Biochemist: Which surface of the target does this antibody Fv cover?

Structural biologist: A mostly helical patch, with adjoining loops, on an anti-sigma factor antagonist from Sphingomonadaceae. The complexes are modelled and the binding outcomes predicted from them, so nothing here is measured.

Biochemist: Here are the sequences, numbered sequentially along each chain rather than by an antibody scheme.

Target: MDWTVEQRGSALVGRPVGRVDEGTWEAFGARLTEAVGTAAADGRKLIVDFSALDYMSSRGLRAITLARRAADDQGVTIVLAAPNDIMREILAISRYDKIFTVADNVEAAL

Starting antibody: VH: QITLKESGPTLVKPTQTLTLTCTVSGFSLTDYAVHWIRQPPGKALEWLGVILRKGDKDYNAAFMSRLTITKDNSKNQVVLTMNNMDPVDTATYYCARFDLRILTIDYWGQGTLVTVSS VL: DIQMTQSPSSLSASVGDRVTITCKASQDIATVLAWYQQKPGKAPKLLIYDASNRFTGVPDRFSGSGYGTDFTFTISSLQPEDIATYFCQQQLGGPVTFGQGTKLEIK

This is the structural model for those sequences.
């Protein structure tokens, strides 16, 4: 699982690449928490761009929930963006639609 | 009519591998995710895992080292394989369908009791 | 994992009584909670999803409410055919977890 970060206007965009699974979920969580801190310091919202993400396990989703708690403490809004069909099914089964804003693409999340 | 039916051995010896088949009717496995869930006698239901429409899986961490879920869409079958069975794995095993319209498990199989003993 | 504590474990009531069963989640699950009915030897049946929505064909006497960690399931006027075990289920995020069940009997 690779991770890239990009500043785009009022937002910080974090992009996981590949899969978030048993071997990568902790590293993913660490990257999210770091990105929340950066977004907080810059006064930006954090967009998590799923466009290069093929799959995420429930532990990966829990890492996002923990990052949301950190973001709430620091006044950072997290938006999930650009899920593929598999990720849409995962978000639906987990009901993360109830606790996150999910945008069709990064532009809609800006 | 939507049905799910679990089939397989009812008695397994310790250390053996359990294989259960969930045969579905009235819906396509290309359109619905399927969960496996078990209930030990006198205890709460335990979620084992799920197989998604396109074949990706997610497992309960407590079981993932010995649990495999696969499916064959053309045969309308979802298969649970659990290695290294132990007497504490004695339970009724269910498969159940996830309904994307209401975002909930809506239909369950009748269940099959698997006893693990010498 | 999110633990679900269901109470009571068993309940005996008369036809026509109001019956209340509760589930408490160890963490905030918003409204991501379902209630199921299971009769002996039968498949579980979905009654309530998303805390308060009745599934298709479920009689009006069954209802649910709650948000966050505290959830209630109610049968407004118990009928003889309601003899069953009832259990709650949460599915927010991680592994799906269940209450231990409430066995409901008619006096």
């Amino acid at each position: 699982m690779d991770w890239t970060v990009e500043q785009r206007g009022s937002a910080l965009v974090g992009r996981p690449v590949g899969r978030v699974d048993e071997g990568t979920w902790e590293a993913f969580g660490a990257r999210l928490t770091e990105a929340v801190g950066t977004a907080a310091a810059d006064g930006r919202k954090l967009i998590v761009d799923f466009s290069a993400l093929d799959y995420m396990s429930s532990r990966g989703l829990r890492a996002i929930t923990l990052a949301r708690r950190a973001a709430d403490d620091q006044g950072v809004t997290i938006v999930l963006a650009a899920p593929n069909d598999i990720m849409r099914e995962i978000l639906a089964i987990s009901r993360y639609d109830k606790i996150f804003t999910v945008a069709d693409n990064v532009e809609a999340a800006l | 009519q939507i049905t799910l039916k679990e089939s397989g051995p009812t008695l397994v010896k310790p250390t053996q591998t359990l294989t259960l088949t969930c045969t579905v009717s009235g819906f396509s496995l290309t359109d619905y995710a399927v969960h496996w869930i078990r209930q030990p006698p006198g205890k709460a239901l335990e979620w084992l895992g799920v197989i998604l429409r396109k074949g990706d899986k997610d497992y309960n961490a407590a079981f993932m080292s010995r649990l495999t879920i696969t499916k064959d869409n053309s045969k309308n079958q979802v298969v649970l394989t659990m290695n290294n069975m132990d007497p504490v794995d004695t339970a009724t095993y269910y498969c159940a369908r996830f309904d994307l319209r209401i975002l909930t498990i809506d239909y369950w199989g009748q269940g099959t009791l698997v006893t693990v003993s010498s | 994992d999110i633990q679900m504590t269901q109470s009571p474990s068993s309940l005996s009531a008369s036809v026509g009584d109001r019956v209340t069963i509760t589930c408490k989640a160890s963490q905030d699950i918003a409204t991501v909670l379902a209630w199921y009915q299971q009769k002996p030897g039968k498949a579980p049946k979905l009654l309530i999803y998303d805390a308060s929505n009745r599934f298709t064909g479920v009689p009006d006497r069954f209802s649910g409410s709650g948000y966050g960690t505290d959830f209630t399931f109610t049968i407004s006027s118990l009928q003889p055919e309601d003899i069953a075990t009832y259990f709650c289920q949460q599915q927010l995020g991680g592994p799906v977890t269940f209450g231990q069940g409430t066995k409901l009997e008619i006096k």

The starting antibody is our first template. What happens with asparagine in place of light-chain Gln91, in CDR-L3?

Structural biologist: The mutation is predicted to be neutral, so the template stays. Both amides hydrogen-bond to the backbone of target Ile93. The shorter one loses its packing against target Arg95, apparently at little cost.

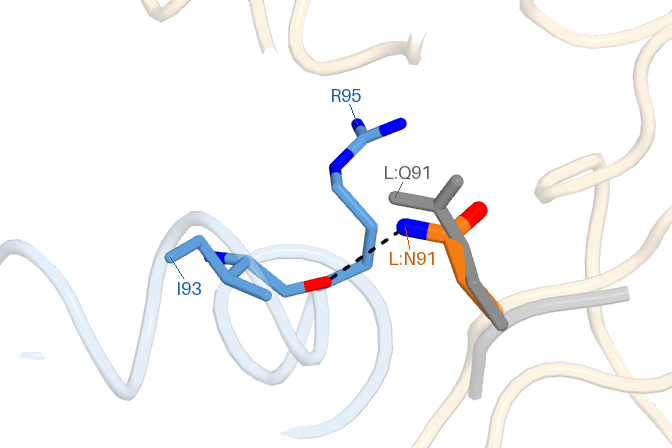
Light-chain Gln91 (gray) and its replacement asparagine (orange), with target Ile93 and Arg95 (blue). These views use one predicted model apiece and draw its polar contacts as dashes; the discussion ignores those that don't recur across predictions.

Biochemist: And phenylalanine in place of light-chain Asp50, in CDR-L2?

Structural biologist: Predicted binding is far weaker. Aspartate forms salt bridges with target Arg95 and Lys98, which an uncharged ring cannot do. That is the likely cause, though the variant cannot be placed reliably on the target.

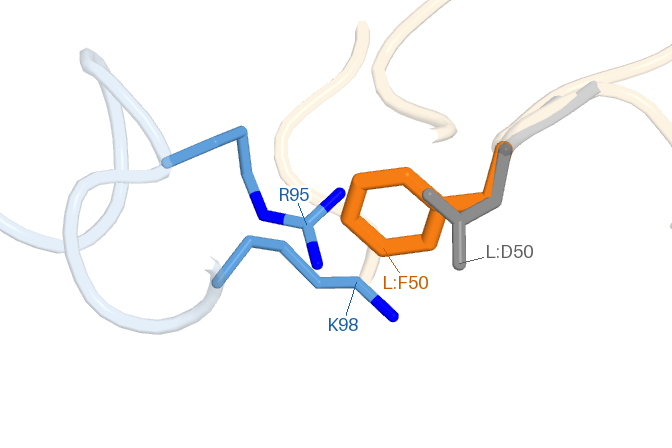
Phenylalanine in place of light-chain Asp50, overlaid on the template's pose beside target Arg95 and Lys98.

Biochemist: What about asparagine in place of light-chain Ala30, in CDR-L1?

Structural biologist: It is predicted to bind better and becomes the template. Alanine makes no consistent contact, whereas asparagine rests against target Lys98, so the extra reach probably helps.

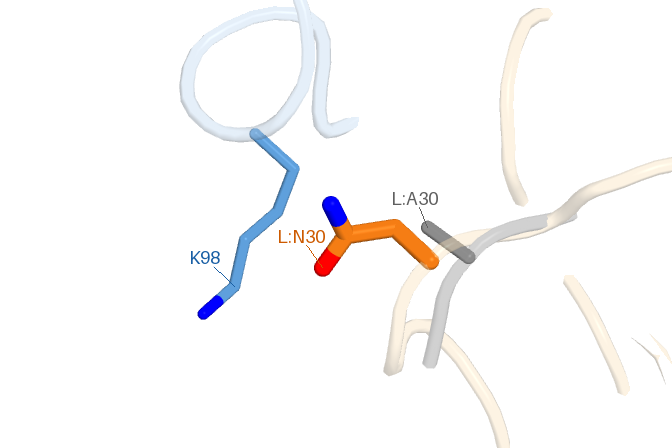
Asparagine in place of light-chain Ala30, beside target Lys98.

Biochemist: The next trial puts glutamine in place of heavy-chain Asp58, in CDR-H2, and asparagine in place of heavy-chain Asp99, in CDR-H3.

Structural biologist: Predicted affinity is far lower. In the template, Asp58 hydrogen-bonds to the backbone and side chain of target Ser58, while Asp99 has no steady target partner. The variant gives no trustworthy pose, and neither mutation can be blamed alone.

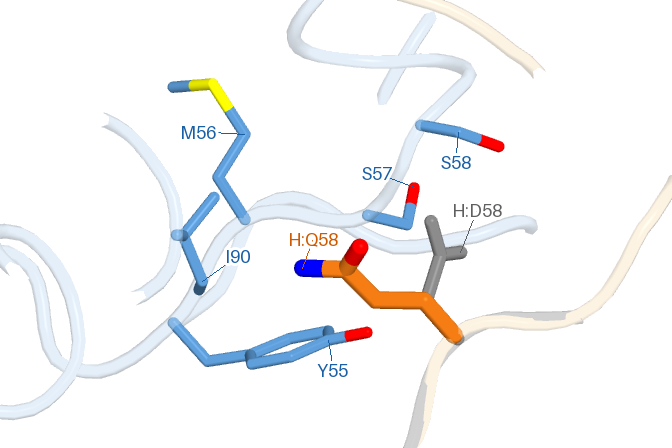
Glutamine in place of heavy-chain Asp58, overlaid on the template's pose near target Ser57 and Ser58.

Biochemist: How does phenylalanine fare in place of heavy-chain Asp56, in CDR-H2?

Structural biologist: Predicted binding is about the same, and the template is unchanged. The ring keeps contact with target Tyr55 and adds target Ser57 and Ile90. But the salt bridge to target Arg19 goes, as does heavy-chain Asp58's bond to the target Ser58 backbone, so gains and losses may cancel.

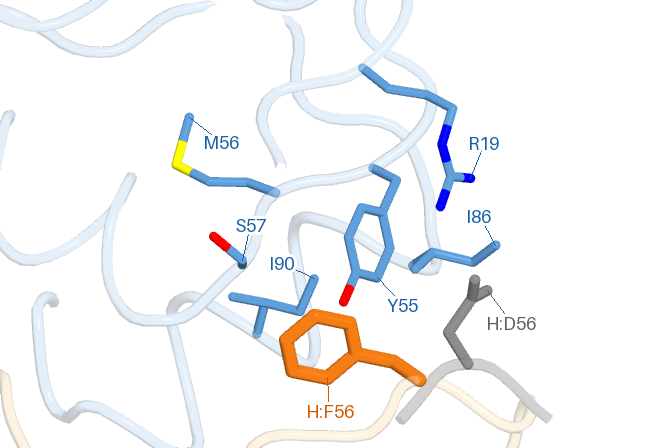
Phenylalanine in place of heavy-chain Asp56, with target Arg19, Tyr55, Ser57 and Ile90.

Biochemist: And arginine in place of both heavy-chain Lys54, in CDR-H2, and light-chain Gln91?

Structural biologist: The pair is predicted to be deleterious. Heavy-chain Lys54 only grazes target Asp85 and Ile86, whereas arginine forms a salt bridge with target Glu89. Light-chain Arg91 keeps the bond to target Ile93 but no longer packs against target Arg95, perhaps because like charges repel. Other contacts come and go, leaving the cause unresolved.

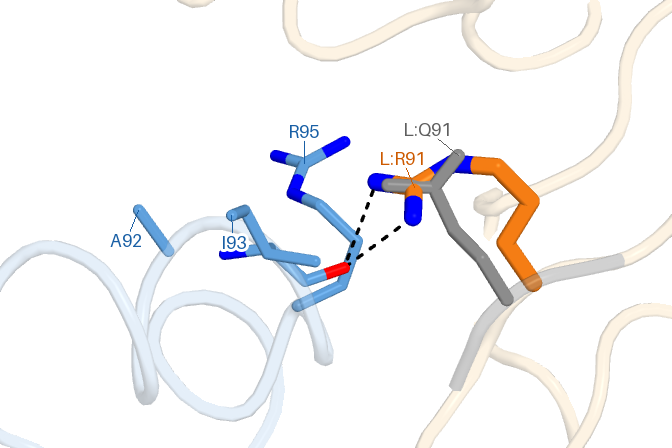
Arginine in place of light-chain Gln91, with target Ala92, Ile93 and Arg95.

Biochemist: What does leucine do in place of heavy-chain Asp58?

Structural biologist: The modelled interaction gets stronger, and leucine joins the template. It trades aspartate's hydrogen bonds for packing against target Tyr55, Ser57 and Ile90. The backbone of heavy-chain Tyr59 now bonds to target Ser58, and heavy-chain Ala61 meets target Arg59. This fit seems to outweigh salt bridges lost elsewhere, to target Arg19 and Lys98.

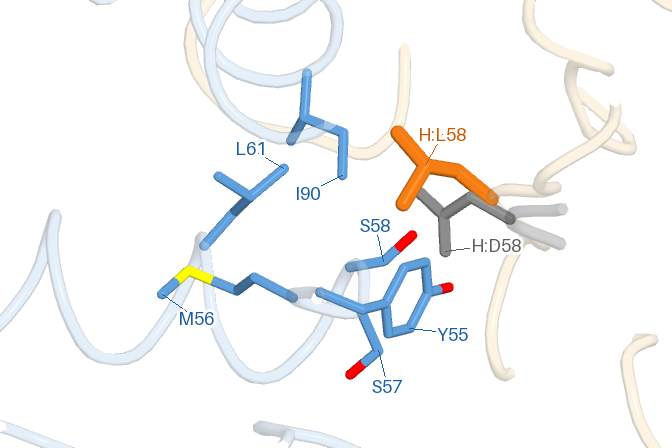
Leucine in place of heavy-chain Asp58, with target Tyr55, Ser57, Ser58 and Ile90.

Biochemist: And threonine in place of light-chain Pro95, in CDR-L3?

Structural biologist: It is predicted to be beneficial and is carried forward. Neither residue steadily touches the target. Heavy-chain Leu52 gains contact with target Ile93, but the contacts offer no direct explanation.

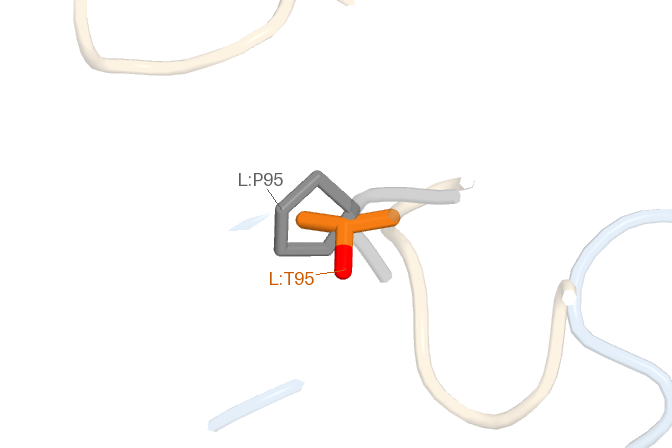
Threonine in place of light-chain Pro95, with no target residue near enough to draw.

Biochemist: What about isoleucine in place of heavy-chain Leu103, in CDR-H3?

Structural biologist: That variant is predicted to bind worse. Leucine lies against target Ala92 and Arg95, while isoleucine keeps only the arginine. Branching nearer the backbone probably fits this spot less well.

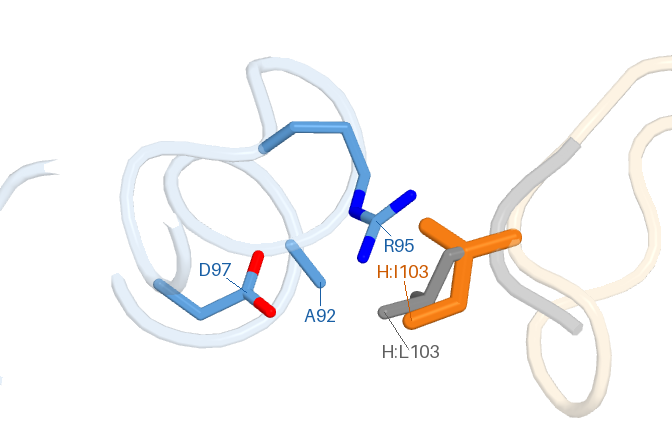
Isoleucine in place of heavy-chain Leu103, with target Ala92 and Arg95.

Biochemist: And asparagine in place of light-chain Leu92, in CDR-L3?

Structural biologist: The modelled interaction gets much weaker. Leucine packs against target Arg95 and Ile99, but asparagine merely brushes target Ser94, and light-chain Thr31 loses its hydrogen bond to target Lys98. A polar amide seems a poor substitute for that hydrophobic contact.

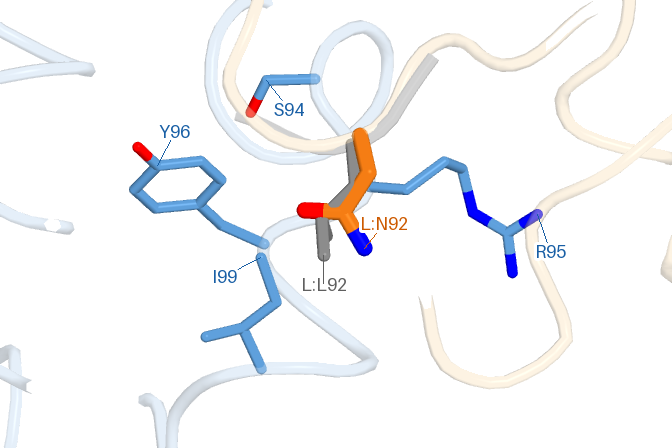
Asparagine in place of light-chain Leu92, with target Ser94, Arg95 and Ile99.

Biochemist: How about asparagine in place of light-chain Val32, in CDR-L1?

Structural biologist: Predicted affinity is lower. Valine touches both target Arg95 and Lys98. Asparagine adds a hydrogen bond to the arginine, but both it and light-chain Asn30 lose the lysine. The new bond apparently does not repay the lost packing.

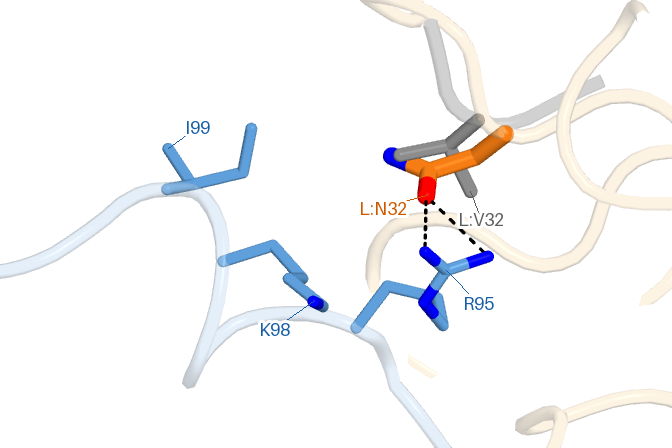
Asparagine in place of light-chain Val32, with target Arg95 and Lys98.

Biochemist: Next comes leucine in place of heavy-chain Phe98, in CDR-H3, with valine in place of light-chain Leu92.

Structural biologist: Together they are predicted to bind worse. Heavy-chain Leu98 still meets target Ile93, while light-chain Val92 keeps target Ile99 but loses target Arg95. Both side chains shrink, and either might fill its space less well.

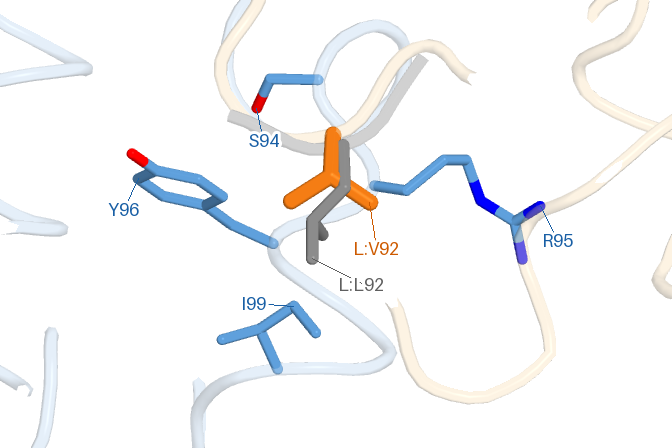
Valine in place of light-chain Leu92, with target Arg95 and Ile99.

Biochemist: And methionine in place of heavy-chain Leu52, with valine in place of heavy-chain Lys57, both in CDR-H2?

Structural biologist: Predicted binding is stronger, so both enter the template. Methionine covers target Glu89, Ile90 and Ile93 just as leucine does, and valine preserves the backbone hydrogen bond to target Tyr55. Heavy-chain Val50 gains target Ile93, while heavy-chain Leu58 leaves target Tyr55. The packing may be snugger, but neither mutation can take sole credit.

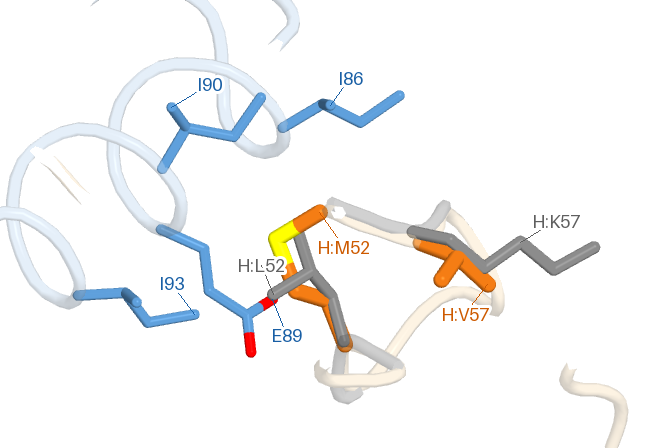
Methionine in place of heavy-chain Leu52 and valine in place of heavy-chain Lys57, with target Glu89, Ile90 and Ile93.

Biochemist: What happens with proline in place of heavy-chain Leu58?

Structural biologist: It is predicted to be strongly deleterious. Leucine sits against target Ser57 and Leu61 in this template, whereas proline only skims target Tyr55. The flanking heavy-chain residues lose their backbone hydrogen bonds to target Tyr55 and Ser58, suggesting that proline distorts this stretch.

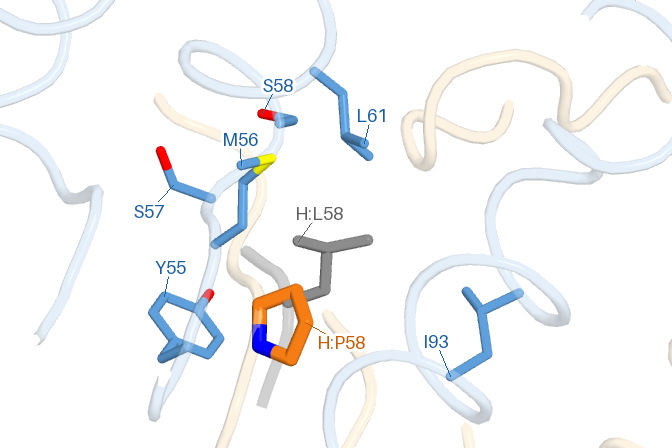
Proline in place of heavy-chain Leu58, with target Tyr55, Ser57, Ser58 and Leu61.

Biochemist: And histidine in place of heavy-chain Met52?

Structural biologist: Predicted binding is much weaker, with no dependable pose to inspect. A rigid, polar ring plausibly suits target Ile90 and Ile93 less well than methionine or leucine.

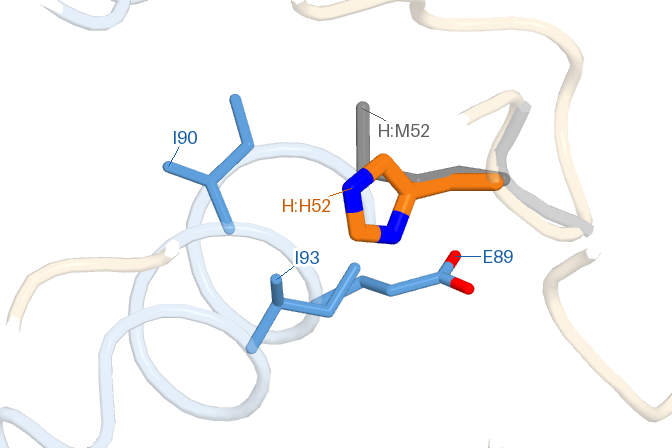
Histidine in place of heavy-chain Met52, overlaid on the template's pose beside target Glu89, Ile90 and Ile93.

Biochemist: What about tryptophan in place of heavy-chain Leu58?

Structural biologist: It is predicted to bind far worse. The ring keeps target Leu61 and reaches target Ile90, Ile93 and Ser94, yet heavy-chain Val50, Tyr59 and Ala61 lose their contacts. Its bulk probably holds those neighbours off the surface.

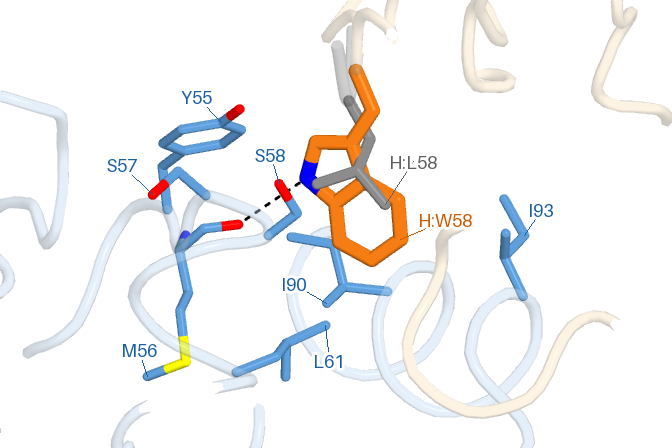
Tryptophan in place of heavy-chain Leu58, with target Leu61, Ile90 and Ile93.

Biochemist: And glycine in place of heavy-chain Arg53, in CDR-H2, with lysine in place of light-chain Val32?

Structural biologist: Predicted affinity is much lower, and the variant's placement is uncertain. Glycine cannot supply arginine's salt bridge to target Glu89, and lysine would bring positive charge where valine meets target Arg95 and Lys98. Either could be responsible.

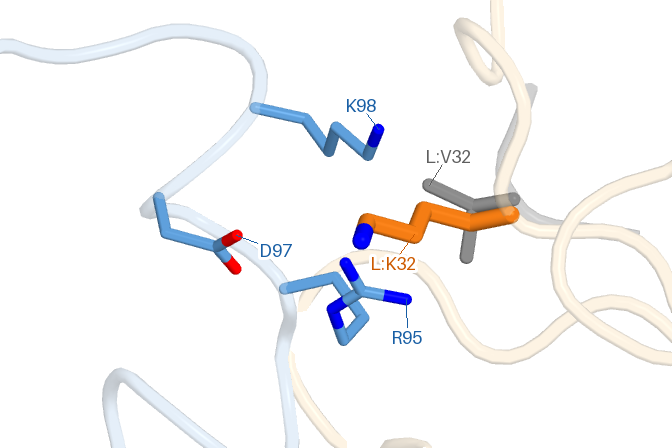
Lysine in place of light-chain Val32, overlaid on the template's pose near target Arg95, Asp97 and Lys98.

Biochemist: Which design ranks best overall?

Structural biologist: The one with heavy-chain Met52, Val57 and Leu58 and light-chain Asn30 and Thr95. It is predicted to bind far better than the starting antibody, with a confidently modelled interface.

Its sequence: VH: QITLKESGPTLVKPTQTLTLTCTVSGFSLTDYAVHWIRQPPGKALEWLGVIMRKGDVLYNAAFMSRLTITKDNSKNQVVLTMNNMDPVDTATYYCARFDLRILTIDYWGQGTLVTVSS VL: DIQMTQSPSSLSASVGDRVTITCKASQDINTVLAWYQQKPGKAPKLLIYDASNRFTGVPDRFSGSGYGTDFTFTISSLQPEDIATYFCQQQLGGTVTFGQGTKLEIK

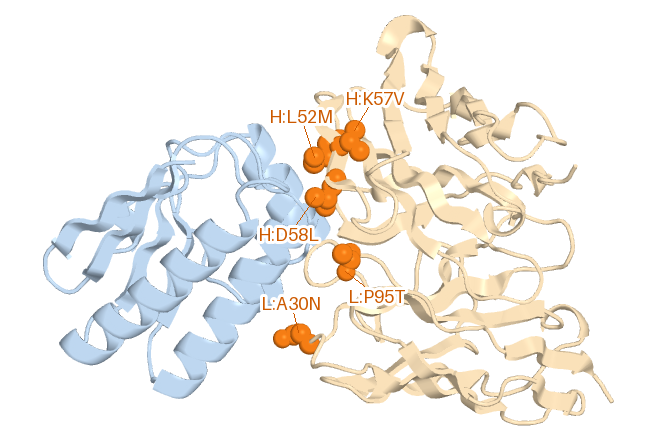
The final complex, with the target pale blue, the antibody pale orange and side chains that differ from the start as orange spheres.

Biochemist: So what does this target want from a binder?

Structural biologist: The predictions favor medium-sized hydrophobic side chains at heavy-chain positions 52 and 58, against target Leu61, Ile90 and Ile93, with backbone hydrogen bonds to target Tyr55 and Ser58 intact. Around target Arg95 and Lys98, they favor light-chain Asp50 for charge, light-chain Asn30 for reach, and nonpolar packing from light-chain Val32 and Leu92 and heavy-chain Leu103. They also prefer light-chain Thr95, for unclear reasons, and heavy-chain Arg53 looks worth keeping opposite target Glu89, though no trial isolates it. They disfavor proline or great bulk at heavy-chain position 58, losing the acid at light-chain position 50, and polar replacements at heavy-chain position 52 or light-chain positions 32 and 92.